Biochemist: The target is a bacterial 8-oxo-dGTP diphosphatase, with this sequence: MPGDVQSQKRVRVVCALLEKDGRLLLAQRGKGMRHPLEWEFPGGKALDGESDEAALRRELREELAIEIDVLARLPAVEHDYPDIRIELAPIRCKIRSGSIALREHAALAWVSPGDALGMKLVRADLAIMEQIAHHR

The starting binder is: MKEIKKIEVGVNENQLKPGIYSLMIAIYYKDKTVDVERIDPINFSKEELEKLAKILQEIADEVLK

Structural biologist: All structures and binding effects discussed here are computed, not measured.

Biochemist: What happens with E13D+Q15E+V36A? Binder E13 grazes target L117, Q15 touches target L126 and hydrogen-bonds to the M119 backbone, and V36 rests on target V111 and M119.

Structural biologist: It ranks far lower, with no reliable placement. Charge beside a leucine or lost hydrophobic bulk could be responsible.

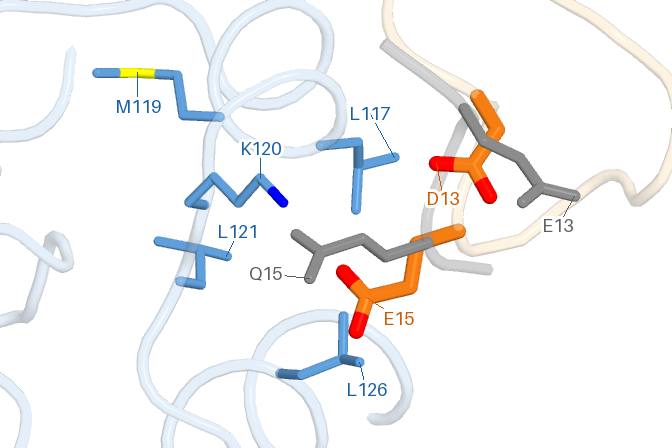
Q15E and E13D laid onto the parent's pose near target L117, M119 and L126, with old side chains gray, new ones orange and target residues blue. In every panel, a dashed line is a polar contact in that particular model; the text follows the consensus of the predictions, so the two can differ.

Biochemist: And Q15K+V34I+R38M? Binder V34 touches target W39 and pairs backbones with L108. R38 forms a salt bridge with target D115 and a hydrogen bond to the G114 backbone.

Structural biologist: These are predicted to weaken binding greatly, and the pose is uncertain. Methionine cannot replace arginine's polar contacts, which may contribute.

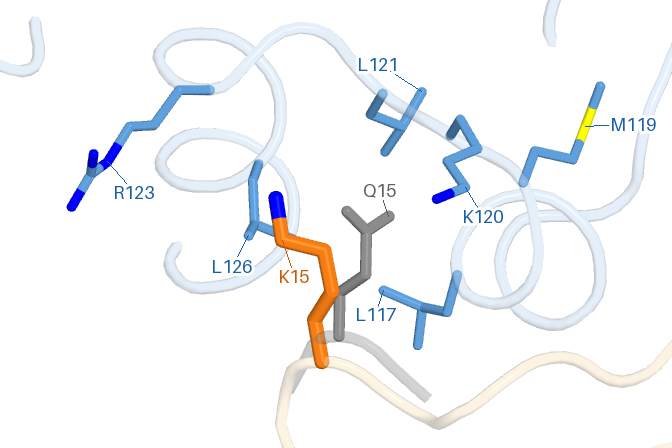
Q15K laid onto the parent's pose near target M119, R123 and L126.

Biochemist: What about Q15T alone, in the loop that meets target M119 and L126?

Structural biologist: It ranks far higher and becomes the parent. T15 hydrogen-bonds to the target L117 backbone through both its own backbone and its side chain, and nestles against L117, L126 and M129. A short, branched residue probably lets the loop settle closer to this hydrophobic patch. Binder R38 also shifts, losing its salt bridge but gaining other contacts.

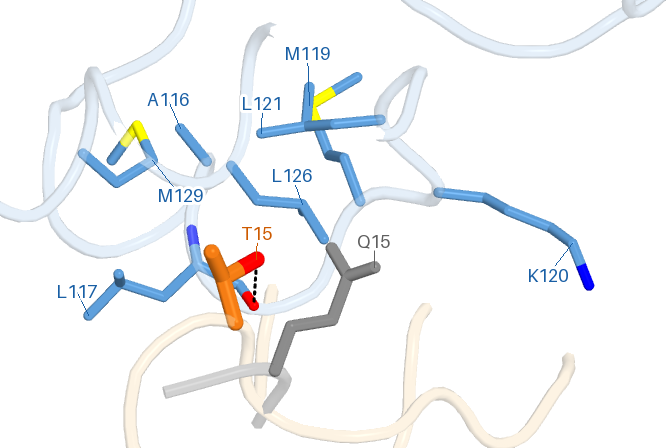
Q15T beside target L117, L126 and M129.

Biochemist: Next is T15K+M24Q+K32G. Besides that threonine, it replaces M24, lying on target G118 and M119, and K32, which touches target L102 and pairs backbones with L108.

Structural biologist: The combination is predicted to be very harmful, leaving no trustworthy pose. Losing the threonine is a plausible cause, though not an isolated one.

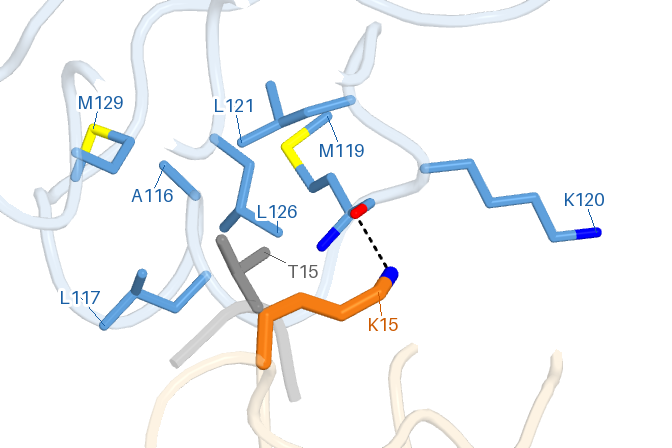
T15K among target L117, L126 and M129.

Biochemist: How does N14H+L16A+K32L fare? Binder N14 only brushes target L117, L16 covers target L117, M129 and E130, and K32 adjoins target L102.

Structural biologist: It ranks far below the parent and cannot be placed reliably. Alanine might leave the hydrophobic patch underfilled.

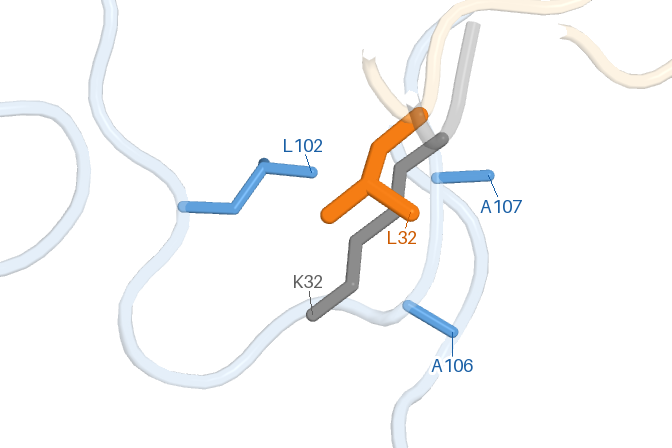
K32L near target L102, A106 and A107.

Biochemist: Take N14F+Y28E+V34M. Binder N14 skims target L117, Y28 hydrogen-bonds to target Q28, and V34 leans on target W39.

Structural biologist: Predicted binding is much weaker, with no dependable pose. Tyrosine and valine both favor strands, so replacing them may unsettle the binder's sheet.

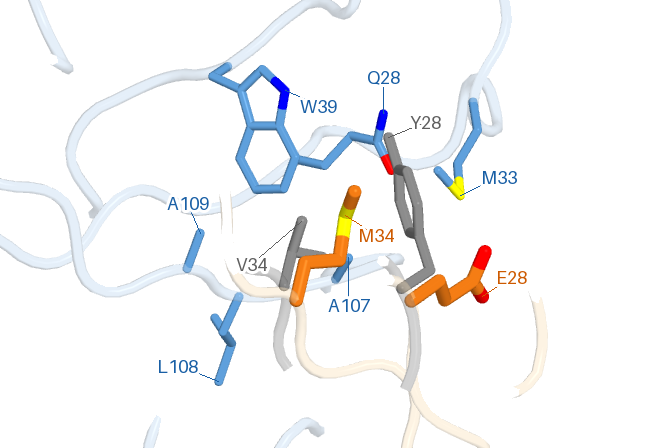
V34M and Y28E near target Q28, W39 and L108.

Biochemist: E13D+K32R+E37D keeps every charge. Binder E13 is at the fringe of target L117, K32 meets target L102 and L108, and E37 sits near the like-charged target D115.

Structural biologist: It ranks far lower. R32 adds a hydrogen bond to the target L102 backbone, but binder T15 and L16 both lose target M129, and D37 remains near D115. The loosened loop may outweigh the new bond.

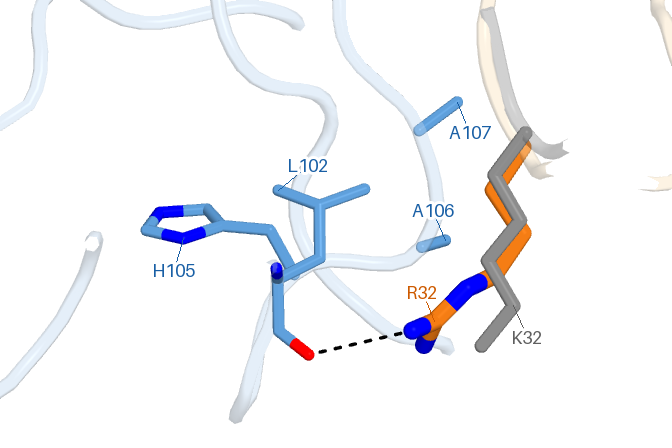
K32R beside target L102 and A107.

Biochemist: What of V34W+V36W+E37L? The binder's valines face target W39, V111 and M119, and its E37 lies close to target D115.

Structural biologist: This is predicted to be strongly harmful, and no convincing pose emerges. The tryptophans may be too large to let the binder's strand pair with the target.

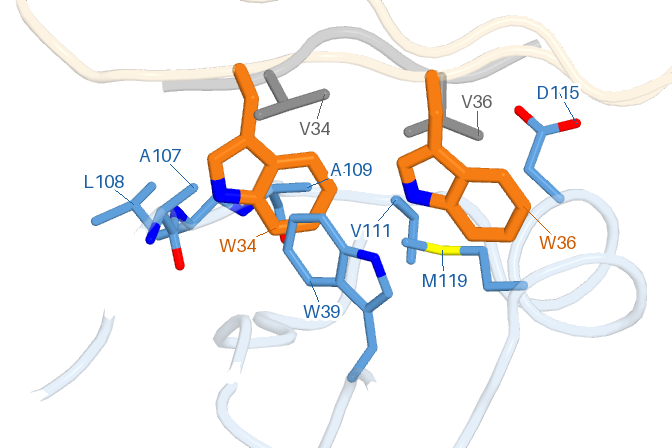
V36W and V34W laid onto the parent's pose near target W39, V111 and M119.

Biochemist: And N14L+Y28F+R38Y? Binder N14 grazes target L117, Y28 bonds to target Q28, and R38 hydrogen-bonds with target G114 and D115.

Structural biologist: It falls far down the ranking, its placement unresolved. Removing the tyrosine hydroxyl and the arginine could cost polar anchors.

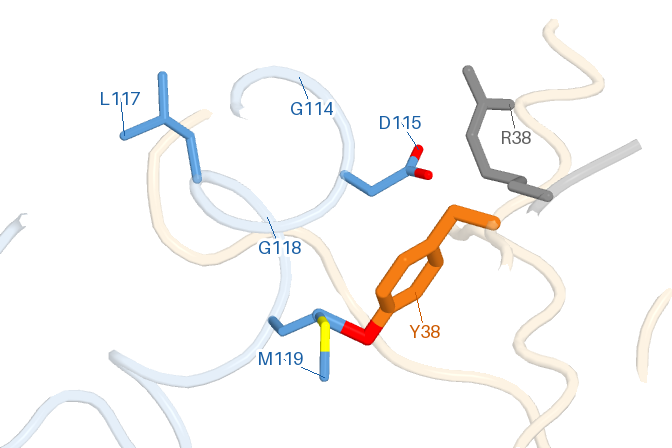
R38Y near target G114, D115 and G118.

Biochemist: What does M24F do alone? The methionine lies over target G118 and M119.

Structural biologist: It is predicted to weaken binding sharply, and the pose becomes unreliable. A rigid ring may fit this close approach less well than flexible methionine.

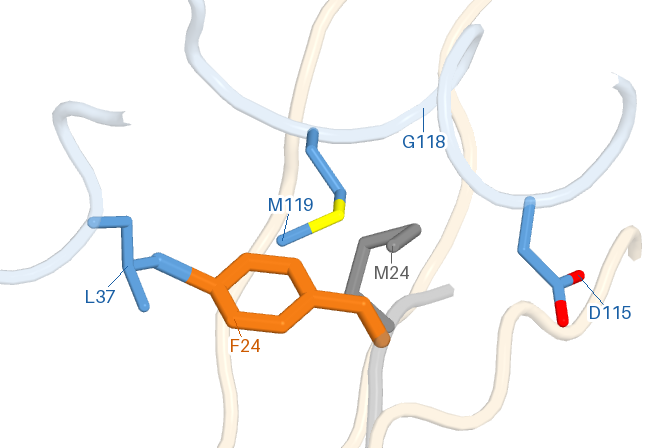
M24F near target D115, G118 and M119.

Biochemist: Consider A26L+K32G+D35E. Binder A26 and D35 have no steady target contact, while K32 touches target L102 and pairs with L108.

Structural biologist: The set is predicted to be helpful and gives the new parent. L26 reaches target W39. G32 gives up L102 but keeps the backbone pairing, so the lysine side chain seems dispensable. E35 still makes no steady contact. Binder Y28 gains target A107, and R38 regains its salt bridge. Extra hydrophobic contact may help, but no mutation can be credited alone.

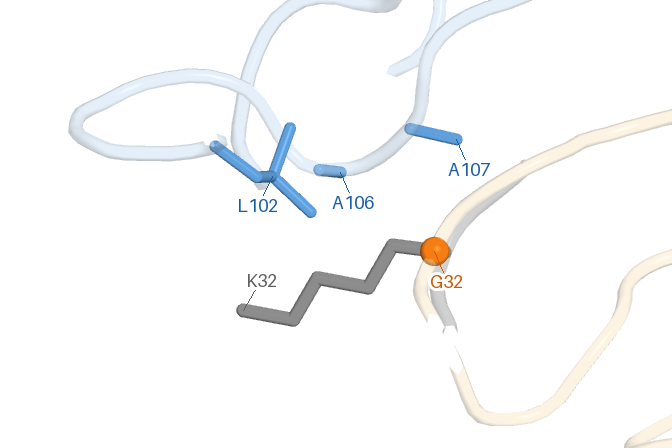
K32G near target L102, A106 and A107.

Biochemist: Now N14F+V36W+R38Y. Binder N14 brushes target L117, V36 sits on target V111 and M119, and R38 bridges to target D115.

Structural biologist: That trial ranks far lower, without a credible pose. Crowding or the lost salt bridge might explain it.

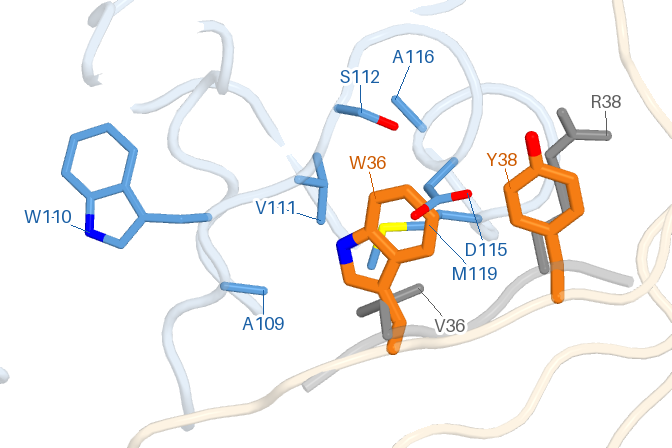
V36W and R38Y laid onto the parent's pose near target V111, D115 and M119.

Biochemist: How about M24F on this parent, where methionine contacts just target G118?

Structural biologist: Again it is predicted to be very harmful. The ring touches target D115, G118 and M119, but binder T15 and L16 lose target M129, and R38 loses its hydrogen bond to target G114. The ring apparently gains contacts at its neighbors' expense.

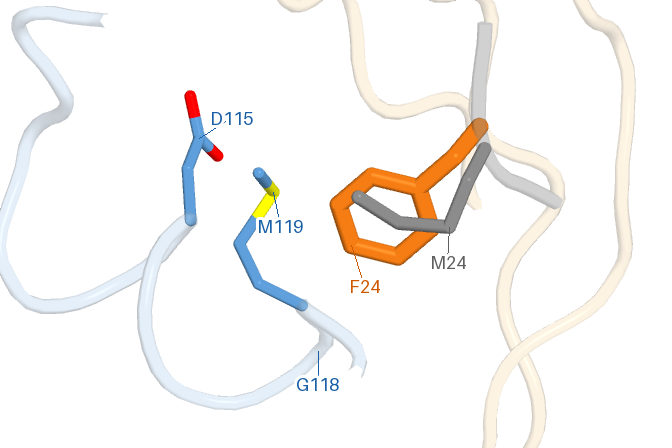
M24F against target D115, G118 and M119.

Biochemist: What comes of G10E+L16V+E37I? Binder G10 and E37 make no steady target contact here, and L16 covers target L117, M129 and E130.

Structural biologist: Together they are predicted to strengthen binding, and all are carried forward. V16 keeps leucine's partners, while E10 and I37 gain none. Binder T15 picks up target L121 but loses its side-chain hydrogen bond, and L26 slips off target W39. The contacts don't clearly explain the gain, though the new residues at 10 and 37 may steady the binder's strands.

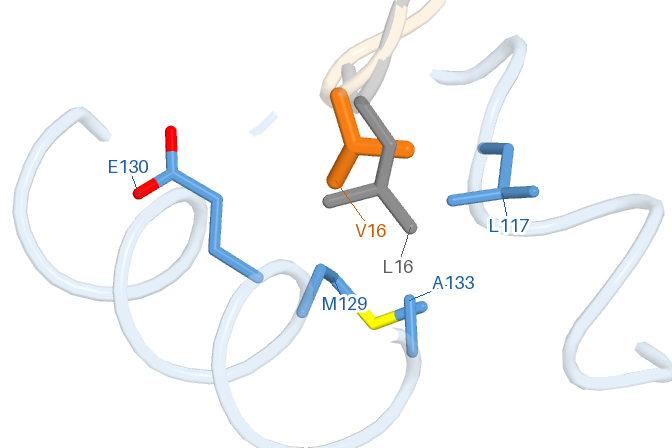
L16V beside target L117, M129 and E130.

Biochemist: T15Q restores the starting residue. The threonine now touches target L117, L121 and L126 and pairs backbones with L117. What follows?

Structural biologist: It ranks lower. Glutamine keeps the pairing and bonds to the target M119 backbone again, but loses L121. This supports the idea that compact threonine fits the patch better.

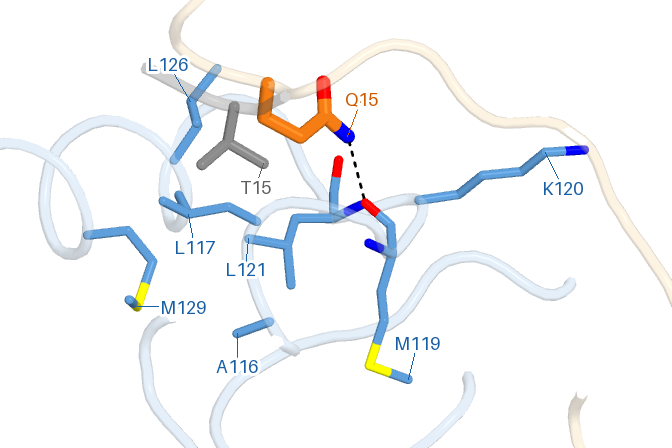
T15Q near target L117, M119 and L121.

Biochemist: And T15Q+M24V+R38F, which also changes the binder's contacts with target G118, G114 and D115?

Structural biologist: The predicted harm is large. Q15 again misses target L121, and V24 scarcely reaches target G118. F38 lies against target D115, G118 and M119 without arginine's salt bridge or hydrogen bond. Those losses probably add to glutamine's cost.

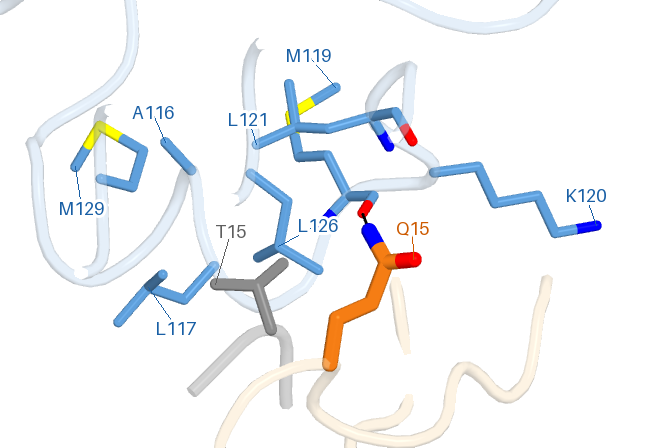
T15Q beside target L117, M119 and L126.

Biochemist: What about T15H+L26E+V34A? Binder T15 sits among the target's leucines, L26 just brushes target M119, and V34 rests on target W39.

Structural biologist: It ranks far lower. H15 keeps threonine's partners and adds a bond to the target M119 backbone. However, A34 loses target W39, and charged E26 only grazes it. Poorer hydrophobic cover there may be the problem, although binder Y28 now reaches that tryptophan.

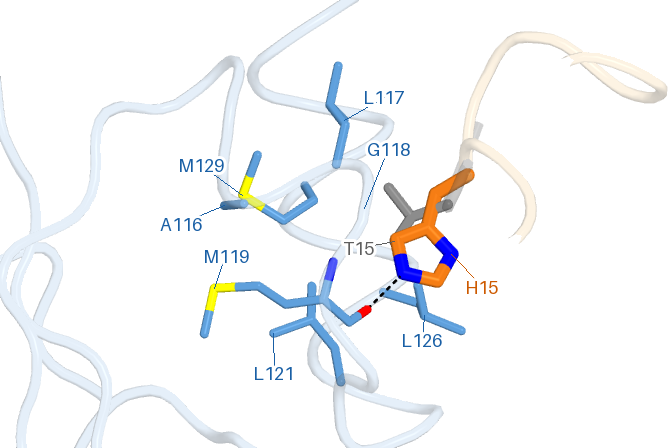
T15H among target L117, M119, L121 and L126.

Biochemist: And V36T, where valine touches target V111 and M119?

Structural biologist: It is predicted to be harmless, ranking about level, and the parent stays. Threonine keeps target M119, loses V111 and hydrogen-bonds to D115. With a similar shape, it seems to trade a hydrophobic contact evenly for a polar one.

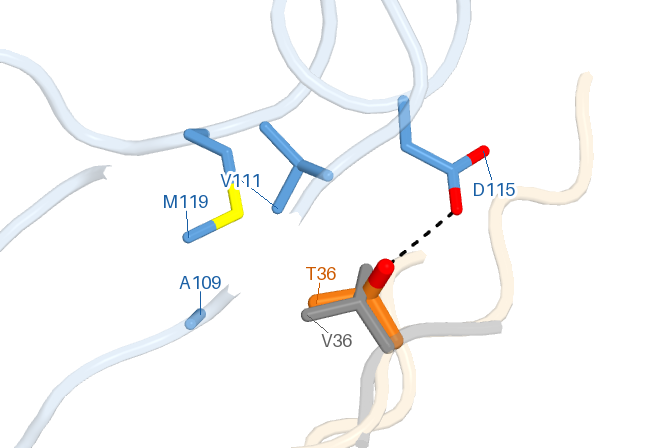
V36T near target V111, D115 and M119.

Biochemist: Which design is best overall?

Structural biologist: The one carrying G10E+Q15T+L16V+A26L+K32G+D35E+E37I. It ranks far above the start, with a confidently predicted interface: MKEIKKIEVEVNENTVKPGIYSLMILIYYKDGTVEVIRIDPINFSKEELEKLAKILQEIADEVLK

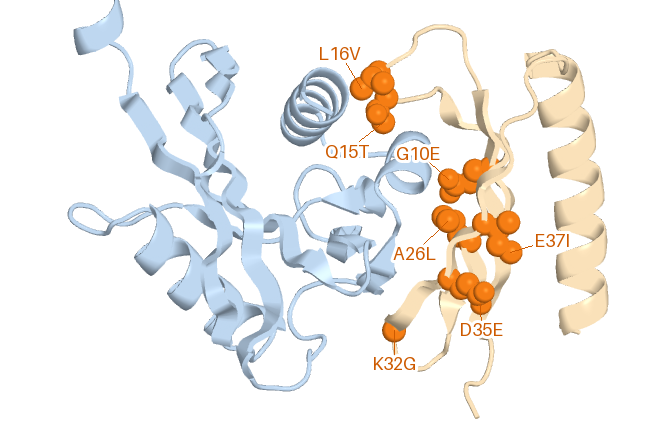
The final complex, with the target pale blue, the binder pale orange and side chains that differ from the start as orange spheres.

Biochemist: So what does this target want from a binder?

Structural biologist: The predictions favor a loop seated on the hydrophobic patch around target L117, L121, L126 and M129. Threonine at binder position 15 is the best-supported choice, with valine or leucine at 16 and N12 bonding to the target G118 backbone.

They also favor a strand pairing with target L108 through the backbones of binder 32 and 34. Glycine suffices at 32, valine at 34 meets target W39, and valine or threonine suits 36. The best design keeps methionine at 24 over target G118, tyrosine at 28 by target Q28, and arginine at 38 for target G114 and D115.

The clearest things to avoid are phenylalanine at 24 and glutamine at 15. Charge at 15, tryptophan at 34 or 36, and replacing R38 also look unfavorable, but appear only alongside other mutations.